# Editing a minibinder against a Moorena molecular chaperone

The target was a molecular chaperone from Moorena.

Target sequence: MAITRSEHLPDLESVHRELNRRLTHFMNSDEGGFPGMTFMPYAEIEETPKAVYLRLEIPGMEAKDLDVELTEDSVCISGDRKSAARTKGRGMVRSELRYGKFKRVIPISAKINRNQVEAEYHNGMLKLTLPKG

Starting binder sequence: NNEDKIEKLKKKLNGLKKEIEVDLSNKEDTPELRRFLEKLFDVAFDLMVELIEKYKDDEGLSEEEKQEIIMYPMEQFQITVKKLMKN

Modelled complex:
Amino acid sequence: MAITRSEHLPDLESVHRELNRRLTHFMNSDEGGFPGMTFMPYAEIEETPKAVYLRLEIPGMEAKDLDVELTEDSVCISGDRKSAARTKGRGMVRSELRYGKFKRVIPISAKINRNQVEAEYHNGMLKLTLPKG
Amino acid sequence: NNEDKIEKLKKKLNGLKKEIEVDLSNKEDTPELRRFLEKLFDVAFDLMVELIEKYKDDEGLSEEEKQEIIMYPMEQFQITVKKLMKN
């Protein structure tokens, strides 16, 4: 017999949302950078009764270079933002832009209908729609 | 009393924290990674402490249901760490 999480415990969904709020705040902070990765995209999570909506701010990439993996209990978003700067001894590059590999893991408590997942990448914003099902 | 319950739970969670750190020691174990994981752990732990206080005198839930709620942040921490460390 498999152990299953109580689905009649509304307080648990409230705790899940609060945990995700705190995780997102931490990951978006200066202290949230995963070692070995040079930046961490800001993320926004909205959970409704019908779907989970994710929005990640990842400017300067192409959709083909973004990886999105949905598992039973999480969404993993990863990629490698490449610098466009090319210098070969002519001029200097001064940059506050962050480049490199990143990986975000966002816990998901709801069962997702994998056949209806939608992803859009437009104007530097990755939007995921994860219908519950 | 509730302060004693919280302190005993903290000891159990500190033991779990050490167990997770040992499991990860065979990978890219650096001081920076340990600090990141400790802060990530603290996010989940702080919420658990708040949940213990919130549900200490709750009469609408069974003790098993309270335990499920209280332990949820640590369960999610473990999942998150496992996924972050996956190659």
């Amino acid at each position: 017999m498999a152990i299953t999480r109580s689905e009649h415990l509304p307080d648990l969904e409230s705790v899940h949302r609060e945990l995700n709020r705190r995780l997102t705040h931490f990951m978006n902070s200066d202290e949230g950078g995963f070692p070995g990765m040079t930046f961490m995209p800001y993320a926004e999570i909205e959970e409704t009764p019908k779907a989970v909506y994710l929005r990640l701010e990842i400017p300067g990439m192409e959709a083909k270079d973004l990886d999105v993996e949905l598992t039973e209990d999480s969404v993993c978003i990863s990629g490698d933002r490449k610098s466009a700067a090319r210098t070969k001894g002519r001029g200097m590059v001064r940059s506050e832009l962050r480049y490199g590999k990143f990986k975000r893991v966002i816990p998901i408590s709801a069962k997702i209908n994998r056949n209806q997942v939608e992803a859009e990448y437009h104007n530097g914003m990755l939007k995921l729609t994860l219908p519950k099902g | 009393n509730n302060e004693d319950k919280i302190e005993k739970l903290k000891k159990k969670l500190n033991g779990l924290k050490k167990e997770i750190e040992v499991d990860l020691s065979n990978k890219e174990d650096t001081p920076e990674l340990r600090r990141f994981l400790e802060k990530l752990f603290d996010v989940a732990f702080d919420l658990m402490v708040e949940l213990i206080e919130k549900y200490k005198d709750d009469e609408g839930l069974s003790e098993e249901e309270k335990q499920e709620i209280i332990m949820y942040p640590m369960e999610q921490f473990q999942i998150t760490v496992k996924k972050l460390m996956k190659n």

All structures and binding effects here were computed, and only experiments could confirm them.

## Helix 2 and the target's F26 patch

The first step made F36→E + K39→R in the binder's helix 2. F36 had rested against target F26, M27 and the G32–P35 loop, while K39 touched F26 and formed a salt bridge with target E31. The variant was a far poorer predicted binder than the parent sequence, meaning the best design so far, and was dropped. It could not be placed reliably, plausibly because a charge had replaced a ring on a greasy patch.

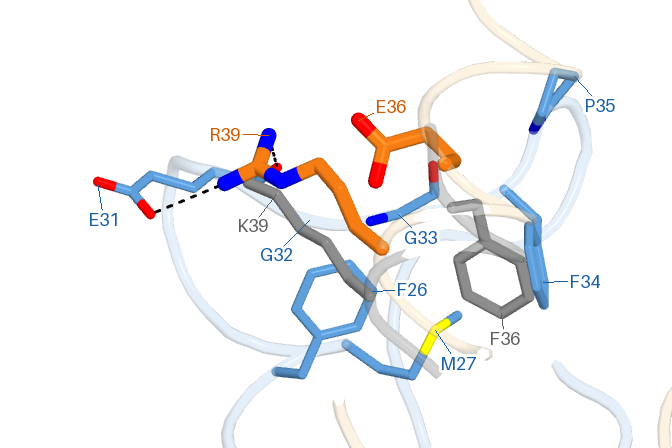
F36→E + K39→R near target F26, M27 and E31–P35, with old side chains gray, new ones orange and target residues blue. Each close-up shows one of several predicted models, with close polar atoms joined by dashes; the discussion ignores those that don't recur across predictions.

Next came F36→N + Y55→G + I69→V. Besides F36, this involved Y55, hydrogen-bonded to target D11, and I69, which lay against target L9 and D11. The combination was predicted to be severely damaging. No trustworthy complex emerged; every edit removed nonpolar bulk, so none could be singled out.

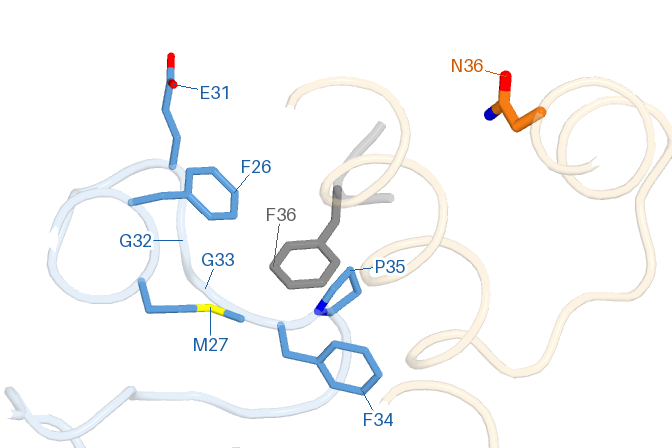
F36→N laid onto the earlier pose, near target F26, M27 and E31–P35.

In E28→G + L40→M, the binder's loop residue E28 had no lasting target contact, and L40 touched target F26. The pair underperformed in silico. M40 still reached F26, but binder E65 lost target L9, and the contacts offered no clear explanation.

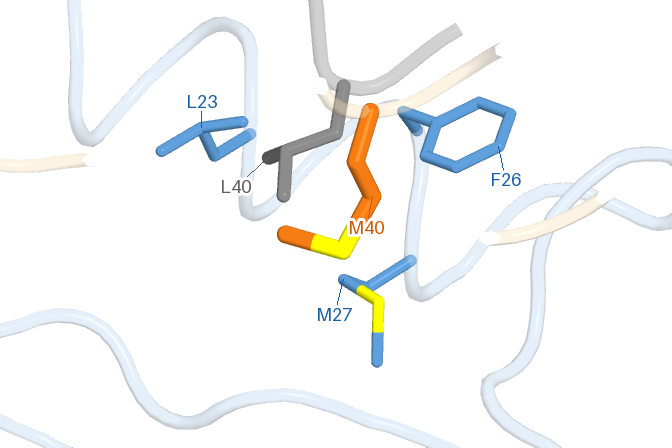
L40→M beside target L23, F26 and M27.

## The target's strands and helix

K39→G + K83→E + K86→E replaced three binder lysines. K39 met target F26 and E31. In helix 3, K83 bonded to target T71, D73, S74 and the K103 backbone and touched V105; just beyond, K86 paired with target E69 and also bonded to K103. The edits were predicted to be tolerated, without gain, and were not kept. G39 only grazed F26 and E86 let go, while E83 retained K103 and V105 and added C76. The lost salt bridges appeared dispensable in this combination.

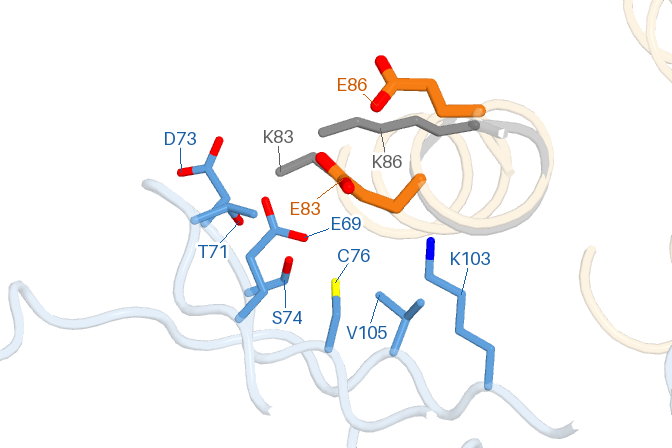
K83→E + K86→E near target E69, T71, D73, S74, C76, K103 and V105.

L47→Y + K83→N changed that same strand contact along with binder L47, which sat against E18, L19 and R22 of the target's helix. This design outperformed in silico and became the parent sequence. Y47 added packing on target V15 and a hydrogen bond to its backbone, while N83 hydrogen-bonded to target D73, S74 and K103. A broader ring on the helix or a compact amide at the strand edge could each have helped.

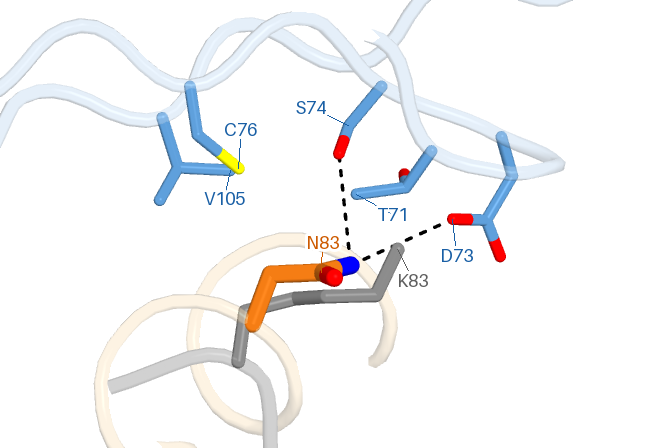
K83→N near target T71, D73, S74, C76 and V105.

The step P73→W + F77→V altered helix 3, where P73 touched target V15 and F77 touched target L23. The result was expected to be a much weaker binder. The pose shifted, with W73 on target L19 and V77 out of contact. Adding bulk at one turn and removing it at the next probably spoiled the fit between the helices.

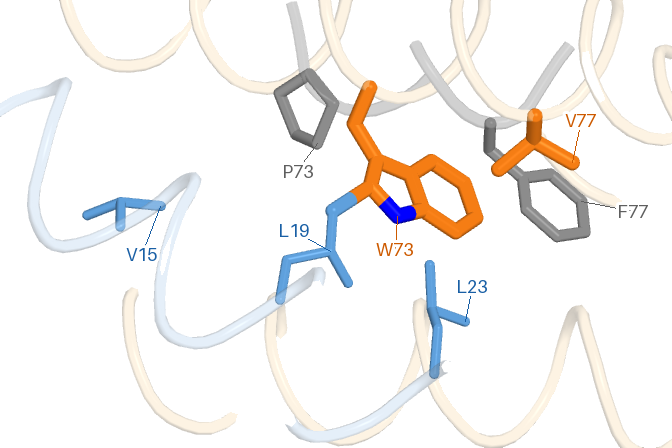
P73→W + F77→V near target V15, L19 and L23.

Y47→F + E65→Q removed the hydroxyl that bonded to target V15 and neutralized a binder residue lying on target L9. The score was essentially unchanged, and the parent sequence stayed. F47 kept the ring's packing and Q65 still touched L9, suggesting that the ring at 47 mattered more than its hydrogen bond.

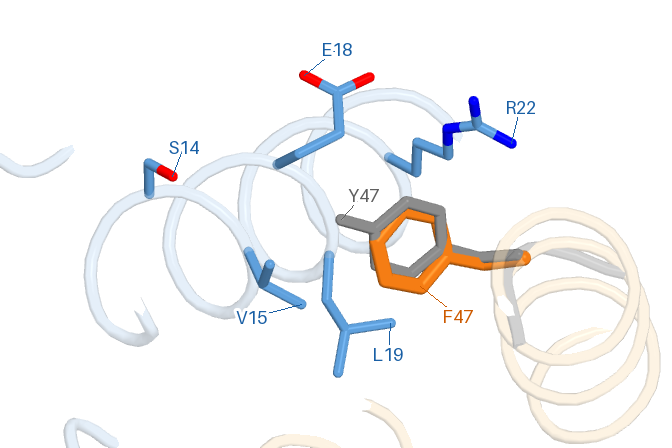
Y47→F against target S14, V15, E18, L19 and R22.

K39→A, on its own, shortened the binder lysine that met target F26 and E31. It was a poorer predicted binder. A39 still touched F26 but had no salt bridge. A long side chain may have helped here, although glycine had been tolerated alongside other edits, so the charge pair could not be called essential.

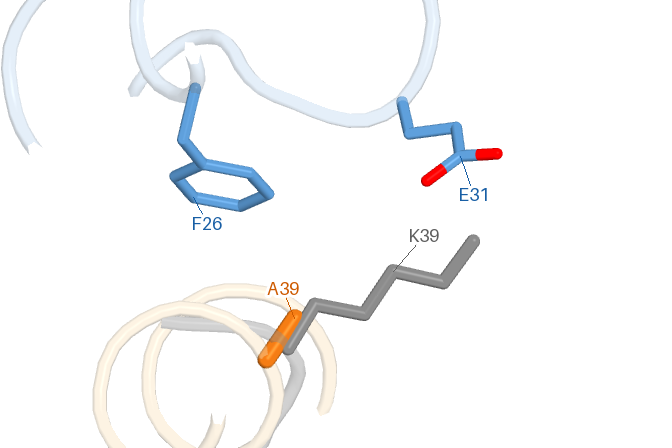
K39→A beside target F26 and E31.

## The F26 patch and the target's N-terminal segment

In F36→K + Y55→F + G60→S, binder F36 had covered the F26 patch, Y55 now rested on target P10, and G60 skimmed target H8. The variant was inferior by the score. It settled in a different pose, with none of the new residues holding the target. As with glutamate and asparagine, a polar residue at 36 was the likely suspect, though it was not isolated.

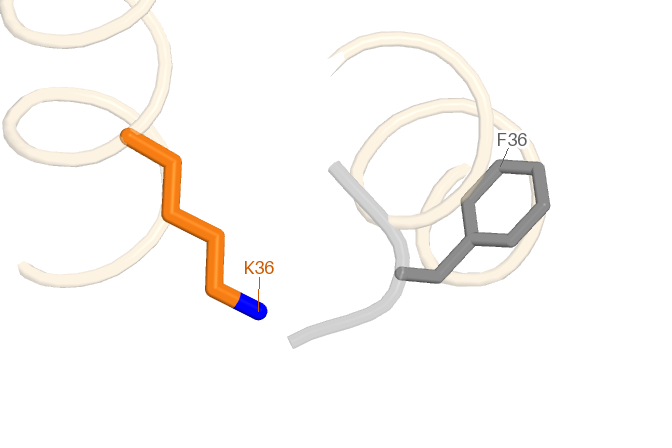
F36→K, with the old binder laid onto the new pose and no target residue close enough to draw.

E68→R + Q76→I edited helix 3, where E68 formed a salt bridge with target R5 and Q76 touched target H16. Predicted binding stayed about level, and neither edit was retained. R68 gave up the bridge and lay on target L9, while I76 reached target H16, L19 and P107. Extra nonpolar packing may have offset the lost charge pair.

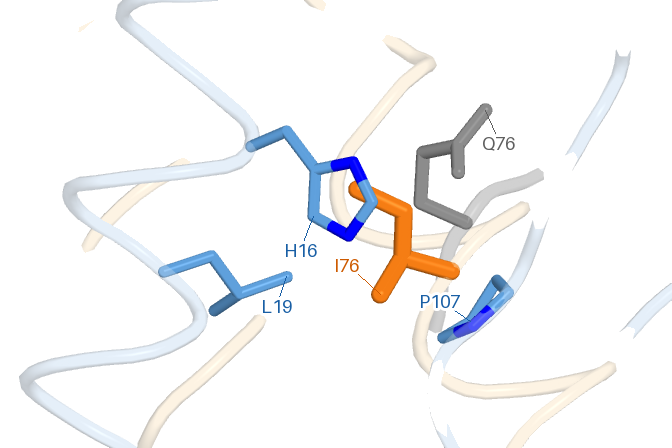
Q76→I near target H16, L19 and P107.

L40→F enlarged a binder residue that by now touched target L23, F26 and M27. The edit was predicted to be advantageous and was carried forward. F40 had the same neighbors, and binder D58 gained a hydrogen bond to target H8. The ring probably filled this hydrophobic patch more fully than leucine or methionine had.

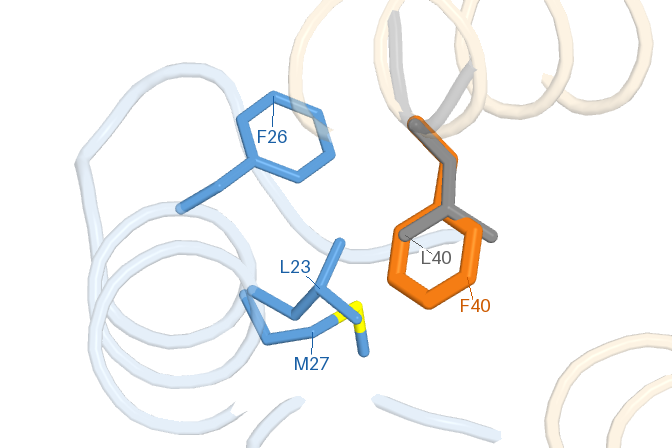
L40→F against target L23, F26 and M27.

F40→L + D58→E + P73→V reversed that edit while changing binder D58, on target H8, and P73, on target V15. The design underperformed the parent sequence in silico. L40 held only target F26 and E58 lost H8, although V73 added target L19. This fitted a preference for phenylalanine at 40, but the other edits could have contributed.

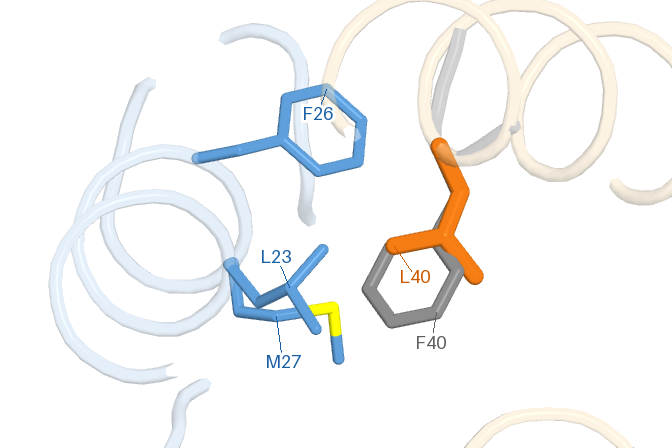
F40→L beside target L23, F26 and M27.

With K39→Y + I69→E, the binder residues replaced had been touching target F26 and target L9 and P10, respectively. A far weaker binder was expected. The model found no dependable placement. Glutamate at 69 would face nonpolar residues and the nearby acidic target D11, a plausible problem, but Y39 could not be excluded.

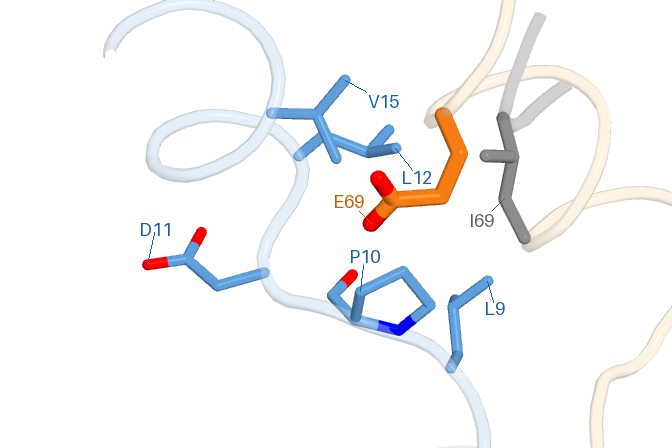
I69→E laid onto the earlier pose, near target L9–L12 and V15.

## Helix 3 and the surface around target V105

L84→V trimmed a binder leucine nestled among target M37, M40, K103 and V105. This lone edit was predicted to be highly damaging. V84 scarcely reached K103, and binder F36 and F40 both lost target F26. Leucine's reach apparently secured this end of the interface, which a shorter, β-branched side chain could not do.

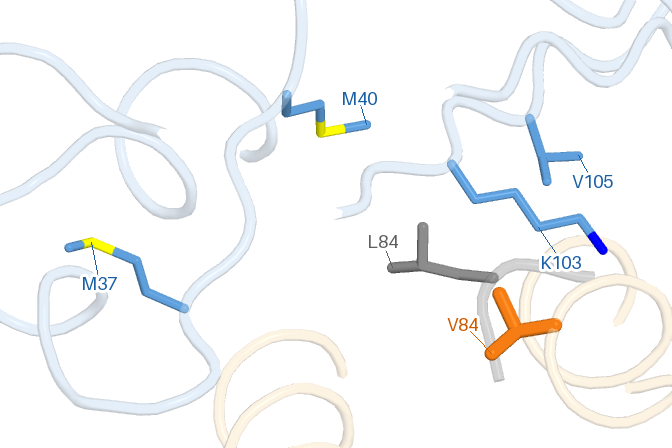
L84→V among target M37, M40, K103 and V105.

Then came K39→R + Q76→L + T80→I. Binder K39 lay on target F26, Q76 lay on target H16, and T80 only brushed target V105 and P107. The variant was superior by the score and became the parent sequence. R39 kept F26, L76 added target L19 and P107, and I80 settled onto V105 and P107. Covering nonpolar surface with aliphatic side chains was a likely reason, though no edit could claim the credit alone.

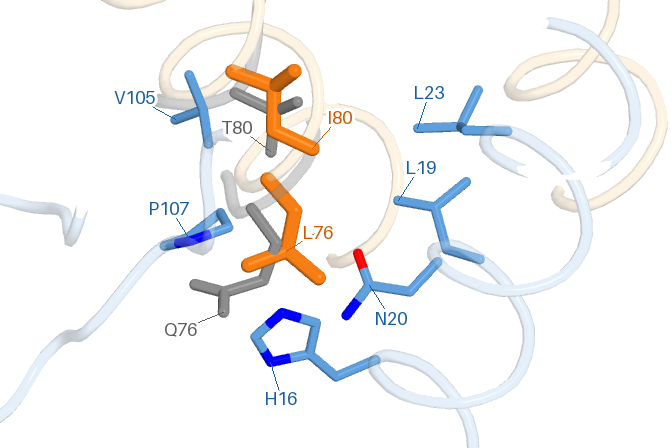
Q76→L + T80→I near target H16, L19, N20, L23, V105 and P107.

## Helix 2 and its adjoining loop

Y47→K replaced the binder ring spanning target V15, E18, L19 and R22. By itself it produced a far poorer predicted binder. No credible pose remained. Leucine, tyrosine and phenylalanine had all packed here, so lysine probably failed to cover V15 and L19 while bringing positive charge close to R22.

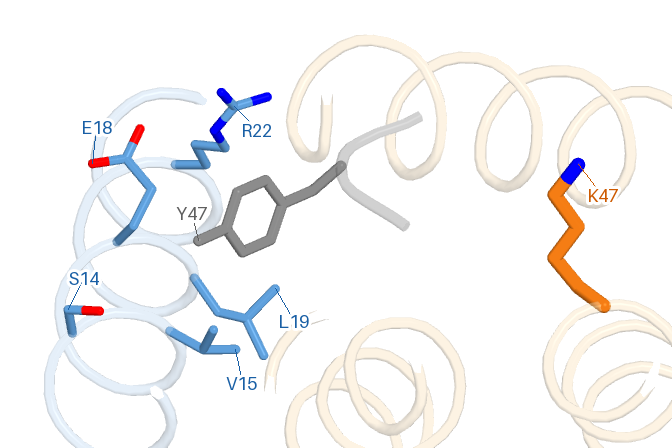
Y47→K laid onto the earlier pose, near target S14, V15, E18, L19 and R22.

K27→Y changed a binder loop residue with no persistent target contact. It was predicted to be neutral and was not adopted. Y27 also stayed clear of the target, so the ring presumably had nothing to bury.

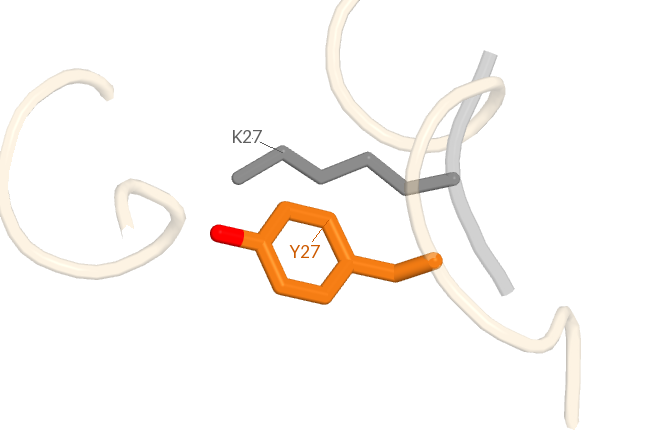
K27→Y, with no target residue close enough to draw.

In F36→L + E50→D + I69→M, binder F36 had covered the F26 patch, E50 paired with target R22, and I69 touched target D11 and L12. The set underperformed badly in silico. The binder took another pose, with all the edited positions disengaged. Even chemically similar replacements evidently could not preserve the fit when made together.

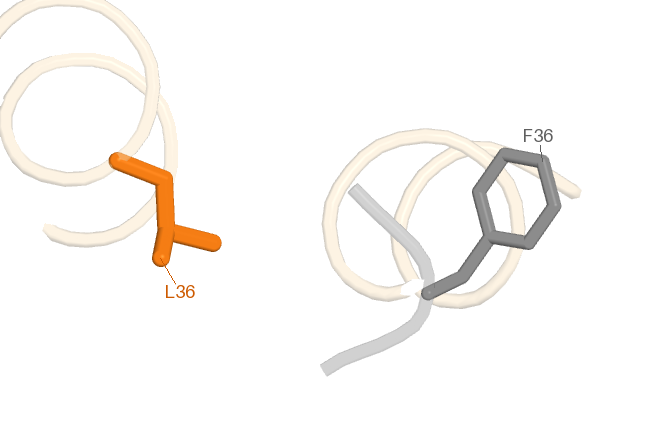
F36→L, with the old binder laid onto the new pose and no target residue close enough to draw.

F40→L + Y47→K removed the binder rings facing target L23, F26 and M27 and target V15, E18, L19 and R22. It was greatly inferior by the score. The pose changed and neither new residue kept a contact, consistent with the earlier predicted cost of K47 and advantage of F40.

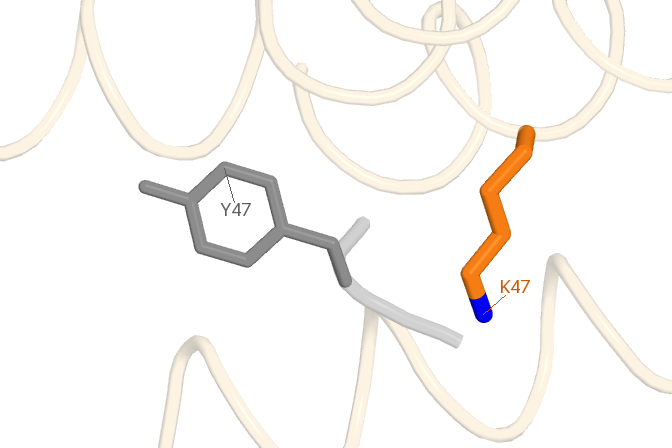
Y47→K, with the old binder laid onto the new pose and no target residue close enough to draw.

## The interface as a whole

The best design carried K39→R + L40→F + L47→Y + Q76→L + T80→I + K83→N. It was a far better predicted binder than the starting sequence, with a confidently modelled interface.

Final binder sequence: NNEDKIEKLKKKLNGLKKEIEVDLSNKEDTPELRRFLERFFDVAFDYMVELIEKYKDDEGLSEEEKQEIIMYPMELFQIIVKNLMKN

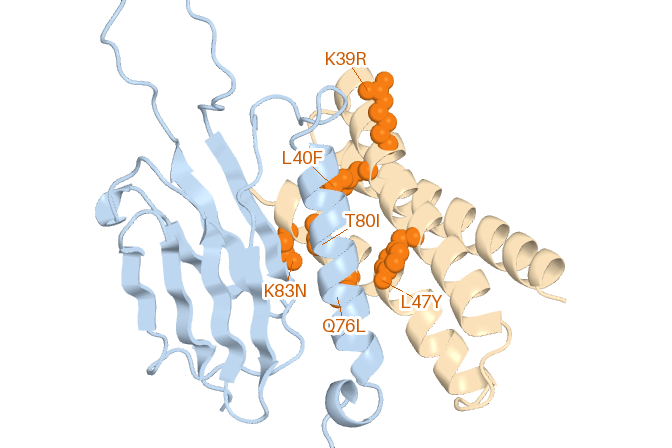
The final complex, with the target pale blue, the binder pale orange and side chains that differ from the start as orange spheres.

The predictions favored a continuous nonpolar face across helices 2 and 3. On helix 2, that meant phenylalanines at binder 36 and 40 around target F26 and M27, and a ring at 47 over target V15 and L19. On helix 3, they favored I69 near target L12, aliphatic residues at 76 and 80 toward target L19, V105 and P107, and a full-length leucine at 84. Polar residues suited the rim: binder N83 by target D73 and S74, E50 by target R22, and lysine or arginine at 39.

The predictions argued against lysine at 47, valine at 84 and alanine at 39. Evidence from combined edits also discouraged replacing F36, putting an acid at 69, or pairing a bulky residue at 73 with a small one at 77.